# Reading an antibody interface on a bacterial DUF6974 protein

The target, a bacterial DUF6974 domain-containing protein: MLINITIQTFISQNELELSVSRWDQVKHEHMPKLHNLGLERYTTSRIWNQKEKHQLAHIFEYKDQNSMEACLPIWGSIEKLWREKITNKTQSFRGVQIDCLDAADTDG

The starting antibody Fv: VH: QVQLVESGPGRVKPSQTLSLTCTVSGDSINDEYAVWNWIRQPAGKELEWIGRITAEELTSYNPSLKSRVTISVDRSKNEFSLTLNSVTAADTAVYFCGRSEGGLLAAYWGQGTLVTVSS VL: AIQMTQSPSTLSASVGDRVTITCRASQDVKNVLAWYQQKPGKAPKLLIYDASKLLSGVPTRFSGSGSGTEFTLTISSLQPDDFASYYCQQIRYGLTFGRGTKVEIK

The predicted pose of the binder on its target:
């Protein structure tokens, strides 16, 4: 499992919320292909504990390196569309998952 | 308009190193979403994927070739390169470079360059 | 390693014939399968992606179907320009091509 964490910083809360709303409108057009290429999970969260910043955290869980590489061109097409309308900066962190402890595992 | 052109020697002696370069125009090798591929085809045989490289220089190689293959980028020339060590006659093929594309697998291909391994 | 089994290896046909080529994957590749056409001395040309989606500019006589492990390329009425080799390719488990199907004039 490869994990990508991307922190997206916006100039205002309004632009952050526009980005969230816009993704909600189009995500069904993109997610099936990404899942079929091996994106296992995509989680987005609003970051609340960074005073005076407007940030989203994006957590991408890929089956393996091949899956992440196969998804890159699709994210490139999506990102190009975002840059036309919304000012933001991103920083990405990529790593290999070394452990995963799930609450459901302790019940079984 | 993305264009890819392969270049390198047409002939390599057995046991030597094959080196090819793919020159990219109409796109940047530094695009963080781009995936750059090498593919080959021996005469009358099937296509064989060799490997790929990203802007971060993350590489993936065909397991059958992995011990002999290196793919690298030259950002200043907007190029990426293939190195294949210890070649034999079985490495004689047309070599193509390619770019992966969004909902398309390998949509952009170079014209190919023939490399012959012989004494 | 995933294997892509393509059949037939060679197919003889006449202009106007309906041609069917099959591709079988040794593992589930979902719908992330492409079909390429290749003429001698040239790079492969993409025809179909996502198993069934026709690339813009490709004639509508070409169609693709299937998902998972079995896929079909169909040419509804073979034209002179369609005598070529055809390859399937998956990208879910690296990049693997089928061995190709050569479509020849009868």
């Amino acid at each position: 499992m490869l994990i990508n964490i991307t922190i997206q910083t916006f100039i205002s809360q309004n632009e952050l919320e526009l980005s969230v709303s816009r993704w909600d409108q189009v995500k069904h057009e993109h997610m099936p292909k990404l899942h079929n290429l091996g994106l296992e999970r995509y989680t987005t969260s609003r970051i609340w504990n960074q005073k005076e910043k407007h940030q989203l955290a994006h957590i991408f869980e890929y089956k393996d390196q091949n899956s992440m590489e196969a998804c890159l061109p699709i994210w490139g097409s999506i990102e190009k569309l975002w840059r036309e309308k919304i000012t933001n900066k991103t920083q990405s962190f990529r790593g290999v998952q070394i452990d995963c402890l799930d609450a459901a595992d302790t019940d079984g | 308009q993305v264009q890819l052109v392969e270049s390198g020697p047409g002939r390599v002696k057995p046991s030597q190193t094959l080196s090819l370069t793919c020159t990219v125009s109409g796109d940047s090798i530094n695009d963080e979403y781009a995936v750059w591929n090498w593919i080959r085809q021996p005469a009358g045989k099937e296509l064989e994927w060799i490997g790929r490289i990203t802007a971060e220089e993350l590489t993936s190689y065909n397991p059958s070739l992995k011990s002999r293959v290196t793919i690298s980028v030259d950002r200043s020339k907007n190029e990426f390169s293939l190195t294949l060590n210890s070649v034999t006659a079985a490495d004689t093929a047309v070599y193509f470079c390619g770019r992966s594309e969004g909902g398309l697998l390998a949509a952009y291909w170079g014209q190919g360059t023939l490399v012959t391994v012989s004494s | 390693a995933i294997q892509m089994t393509q059949s037939p290896s060679t197919l003889s046909a006449s202009v106007g014939d309906r041609v069917t080529i099959t591709c079988r994957a040794s593992q589930d590749v979902k719908n992330v399968l492409a079909w390429y056409q290749q003429k001698p001395g040239k790079a492969p040309k993409l025809l179909i992606y996502d198993a069934s989606k026709l690339l813009s500019g490709v004639p509508t006589r070409f169609s693709g179907s299937g998902s998972g492990t079995e896929f079909t390329l169909t040419i509804s009425s073979l034209q002179p320009d369609d005598f070529a080799s055809y390859y399937c390719q998956q990208i879910r488990y690296g990049l693997t091509f089928g061995r190709g199907t050569k479509v020849e004039i009868k």

The site is mostly helical, covering Lys33 to Leu37 and much of Gln65 to Lys80, with Lys63 in a loop and Arg94 on a strand. Antibody residues are labeled HC (heavy chain) or LC (light chain) and numbered sequentially along each chain; unlabeled residues are the target's. Every structure and binding effect here is a computed estimate, and nothing has been measured. Each mutant is compared with the template, meaning the best design so far.

## 1. HC Ser100 to Asn, LC Asp50 to Ser

HC Ser100 rests on Pro73, while LC Asp50 lies against Lys33 and forms a salt bridge with it. Of template and mutant, the better predicted binder is the template.

HC Asn100 still meets Pro73, but LC Ser50 and LC Val32 both lose touch with Lys33. The missing charge pair is a plausible cause, though either change could contribute.

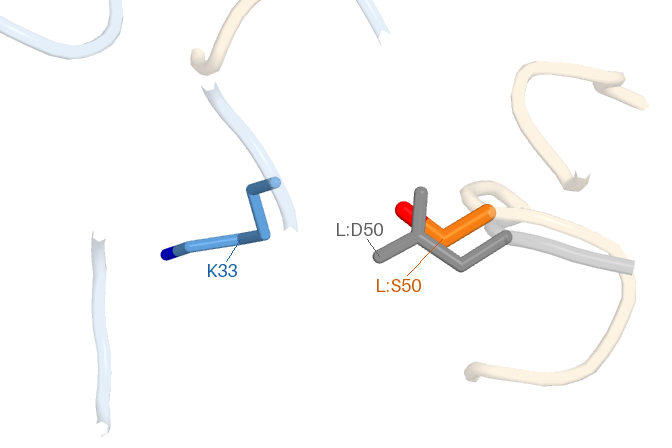
LC Asp50 to Ser beside Lys33, with the old side chain gray, the new one orange and target residues blue. The close-ups each come from a single predicted structure, whose polar contacts are dashed; the description keeps to bonds found in a majority of the models.

## 2. HC Glu56 to Gln, LC Tyr93 to Ala

HC Glu56 pairs with Arg94, and LC Tyr93 grazes Lys63 and Asn66. With both changes, predicted binding holds about steady, so the template stays.

HC Gln56 only brushes Arg94, LC Ala93 remains peripheral, and LC Val32 slips off Lys33. Unless the changes offset each other, neither the salt bridge nor the ring seems essential.

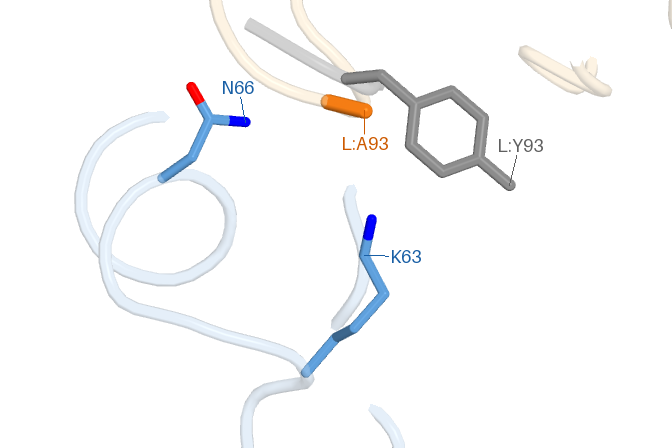
LC Tyr93 to Ala, with Lys63 and Asn66.

## 3. HC Thr54 to Ile

HC Thr54 sits against Glu69 and Leu72. The model suggests that Ile tightens binding, and this mutant becomes the template.

HC Ile54 contacts Leu72 alone. It keeps threonine's branched shape without the hydroxyl, which probably suits a greasy leucine neighbor.

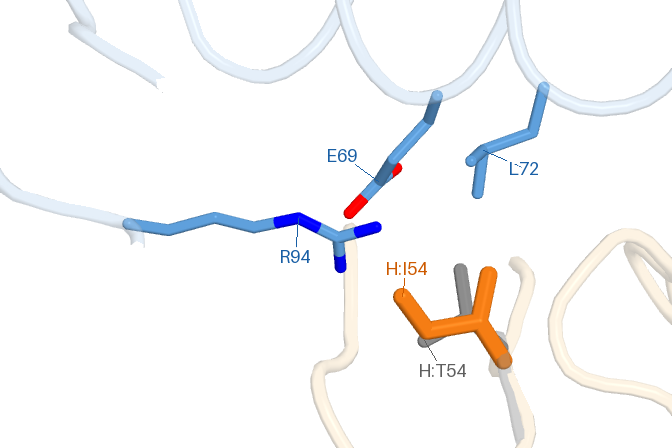
HC Thr54 to Ile, with Glu69, Leu72 and Arg94.

## 4. HC Tyr33 to Asn, LC Arg92 to Glu

HC Tyr33 spreads over Leu72, Trp75, Gly76 and Glu79. LC Arg92 hydrogen-bonds to the Asn36 backbone and, through its own backbone, to Lys63 and Asn66. The template is by far the better predicted binder.

The mutant cannot be placed reliably. Losing a broad aromatic surface could explain that, as could the charge reversal.

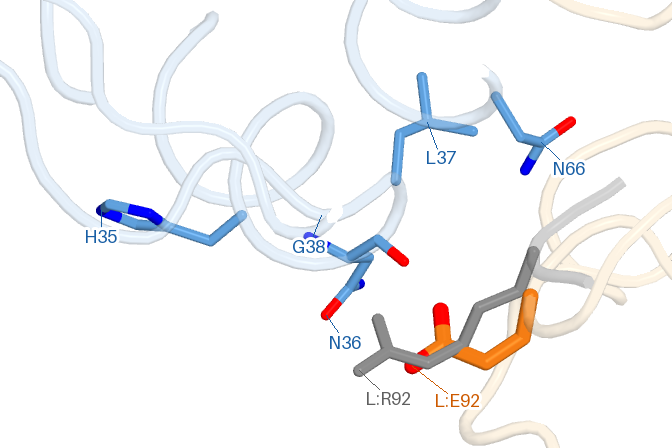
LC Arg92 to Glu, overlaid on the template's pose near His35, Asn36, Leu37 and Asn66.

## 5. HC Ile54 to Arg

HC Ile54 leans on Leu72. Introduce Arg, and we expect much looser binding.

No convincing complex emerges. A long, positive side chain presumably fits poorly beside Leu72 and near Arg94, where compact, uncharged Thr and Ile both fit.

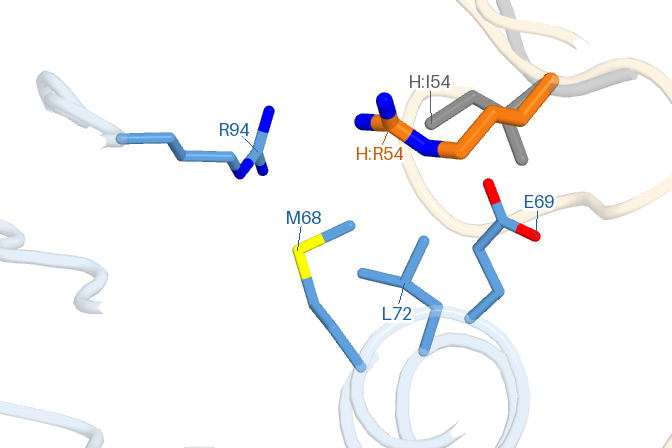
HC Ile54 to Arg, with Met68, Glu69, Leu72 and Arg94.

## 6. HC Gly102 to Tyr, LC Val32 to Leu

HC Gly102 makes a backbone hydrogen bond to Lys33, and LC Val32 touches Asn36 and Leu37. The modeled complex points to tighter binding, so both changes enter the template.

HC Tyr102 keeps the backbone bond, LC Leu32 additionally reaches Lys33, and HC Leu104 settles on Ala70. Better packing may outweigh the hydrogen bonds lost from LC Asn31 to Asn36, LC Arg92 to Asn66, and HC Arg52 to the Asn66 backbone. Neither change can be credited alone.

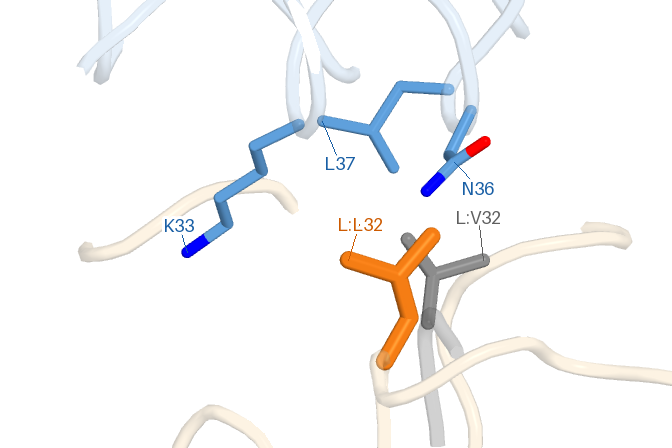
LC Val32 to Leu, with Lys33, Asn36 and Leu37.

## 7. HC Leu105 to Thr

HC Leu105 has no lasting contact with the target. Of the two designs, the mutant is predicted to bind better and takes over as template.

HC Thr105 makes no steady contact either. However, HC Leu104 gains Glu69, and LC Lys30 and LC Asn31 hydrogen-bond to Asn36. Meanwhile, LC Leu32 leaves Lys33 and Asn36, and LC Asp50 keeps only its salt bridge. The benefit looks indirect, perhaps through the way the HC CDR3 loop sits.

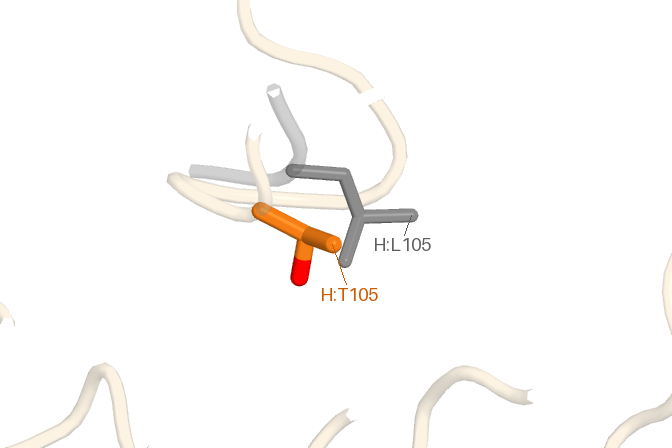
HC Leu105 to Thr, with no target residue close enough to draw.

## 8. HC Gly103 to Ile

HC Gly103 lightly touches Leu37, Ala70, Pro73 and Ile74. With Ile here, computed binding is far looser.

HC Ile103 only skims Lys33. HC Tyr102 picks up Ile74 and Ser77, but the contacts gained in mutant 7 disappear. Glycine's small size probably lets the loop nestle where a branched side chain cannot.

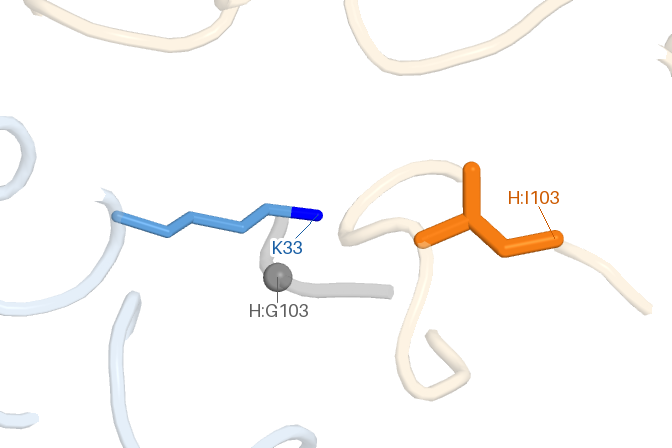
HC Gly103 to Ile near Lys33, with the template overlaid on the mutant's pose.

## 9. HC Arg99 to His

HC Arg99 lies close to Lys80, another positive charge. The model suggests that His greatly weakens binding.

The mutant has no dependable pose. Easing repulsion ought to help, so the contacts do not explain this; the arginine may support the loop's shape.

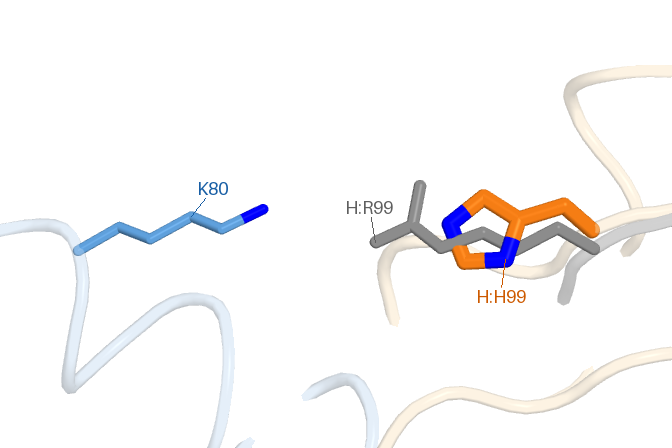
HC Arg99 to His, overlaid on the template's pose near Lys80.

## 10. HC Val35 to Tyr

HC Val35 nestles against Leu72 and Pro73. The better predicted binder is the template, by a wide margin.

The model cannot settle on a docking arrangement. The ring is probably too large for this spot against the helix.

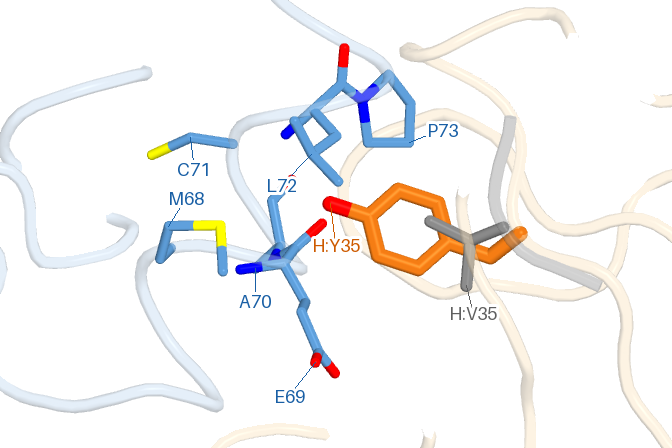
HC Val35 to Tyr, overlaid on the template's pose beside Met68 through Pro73.

## 11. HC Ser100 to Asn

In the current template, HC Ser100 just grazes Pro73. Introducing Asn on its own gives looser predicted binding.

The contact stays marginal and offers no clear explanation. Still, this change may account for some of the loss in mutant 1.

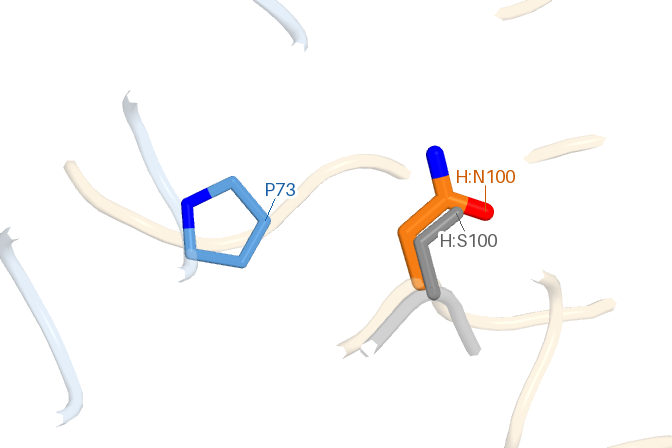
HC Ser100 to Asn, with Pro73.

## 12. LC Asp50 to Tyr

LC Asp50 holds its salt bridge to Lys33. The modeled complex indicates that Tyr loosens binding sharply.

LC Tyr50 merely brushes Leu37 and Ile74. Despite new contacts at Asn66, HC Tyr102 loses its bond to Lys33, HC Ser60 its bond to Glu69, and HC Val35 its hold on Pro73. Together with mutant 1, this suggests that Lys33 wants an acidic partner, with bulk perhaps adding to the damage.

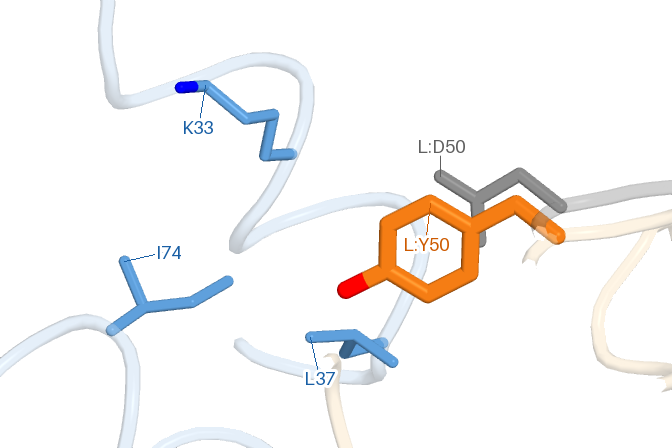
LC Asp50 to Tyr, with Lys33, Leu37 and Ile74.

## 13. HC Tyr33 to Met, HC Arg52 to Gly

HC Tyr33 covers the Leu72 to Glu79 patch, while HC Arg52 hydrogen-bonds to Asn66 and pairs with Glu69. The template is expected to be much the stronger binder.

No trustworthy pose results. An aromatic contact and a polar anchor vanish together, so their shares cannot be separated.

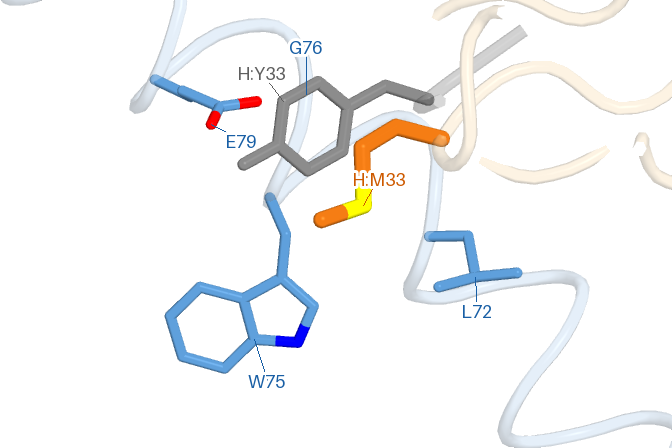
HC Tyr33 to Met, with Leu72, Trp75, Gly76 and Glu79.

## 14. HC Val35 to Ile

HC Val35, again, touches Leu72 and Pro73. Put in Ile, and predicted binding loosens.

HC Ile35 keeps Pro73 but loses Leu72. The space seems sized for valine: an extra carbon costs something, and tyrosine's ring costs much more.

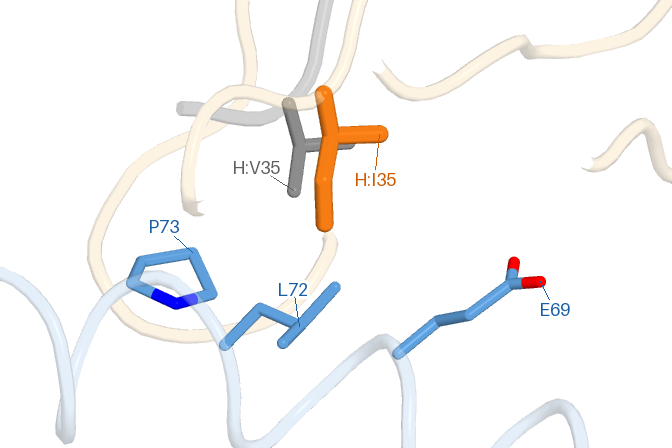
HC Val35 to Ile, with Glu69, Leu72 and Pro73.

## 15. HC Glu101 to Tyr

HC Glu101 makes glancing contact with Pro73. The model suggests that Tyr makes binding far weaker.

HC Tyr101 hardly engages Pro73 either. HC Tyr102 and LC Leu32 gain packing, while LC Lys30 loses its bond to the Asn36 backbone. These shifts do not readily explain so large a drop; the acid may help organize the loop.

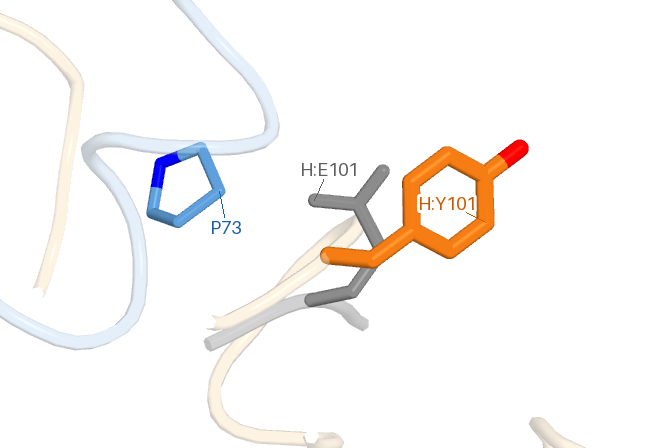
HC Glu101 to Tyr, with Pro73.

## What this target wants

The best design overall is mutant 7: VH: QVQLVESGPGRVKPSQTLSLTCTVSGDSINDEYAVWNWIRQPAGKELEWIGRIIAEELTSYNPSLKSRVTISVDRSKNEFSLTLNSVTAADTAVYFCGRSEYGLTAAYWGQGTLVTVSS VL: AIQMTQSPSTLSASVGDRVTITCRASQDVKNLLAWYQQKPGKAPKLLIYDASKLLSGVPTRFSGSGSGTEFTLTISSLQPDDFASYYCQQIRYGLTFGRGTKVEIK

It carries HC Thr54 to Ile, HC Gly102 to Tyr, HC Leu105 to Thr and LC Val32 to Leu. It is confidently modeled and predicted to bind far better than the start.

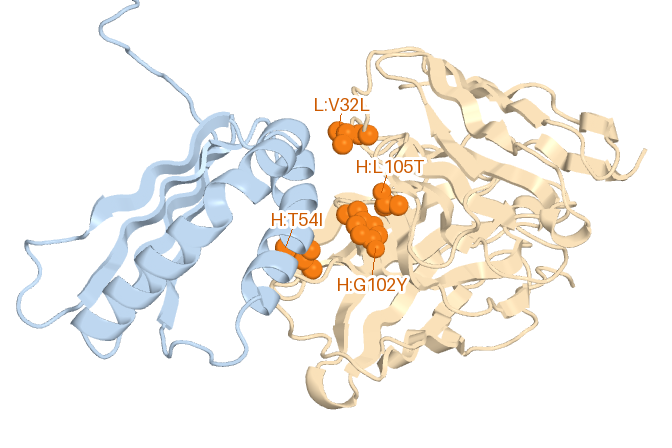
The final complex, with the target pale blue, the antibody pale orange and changed side chains as orange spheres.

The predictions favor compact hydrophobic side chains on the Leu72 and Pro73 patch, namely Val at HC 35 and Ile at HC 54. They also favor an acid at LC 50 facing Lys33. HC Tyr33, HC Arg52 and LC Arg92 look worth keeping, although each was only changed alongside another residue. LC Lys30 and LC Asn31 supply hydrogen bonds to Asn36, while the salt bridge to Arg94 appears less important.

In HC CDR3, the predictions favor keeping Arg99, Ser100, Glu101 and Gly103, with Thr at 105 and with Tyr102 accompanied by LC Leu32. They argue against extra bulk at HC 35 or HC 103, a long positive side chain at HC 54, and assuming that a loop residue is free to change because it scarcely touches the target.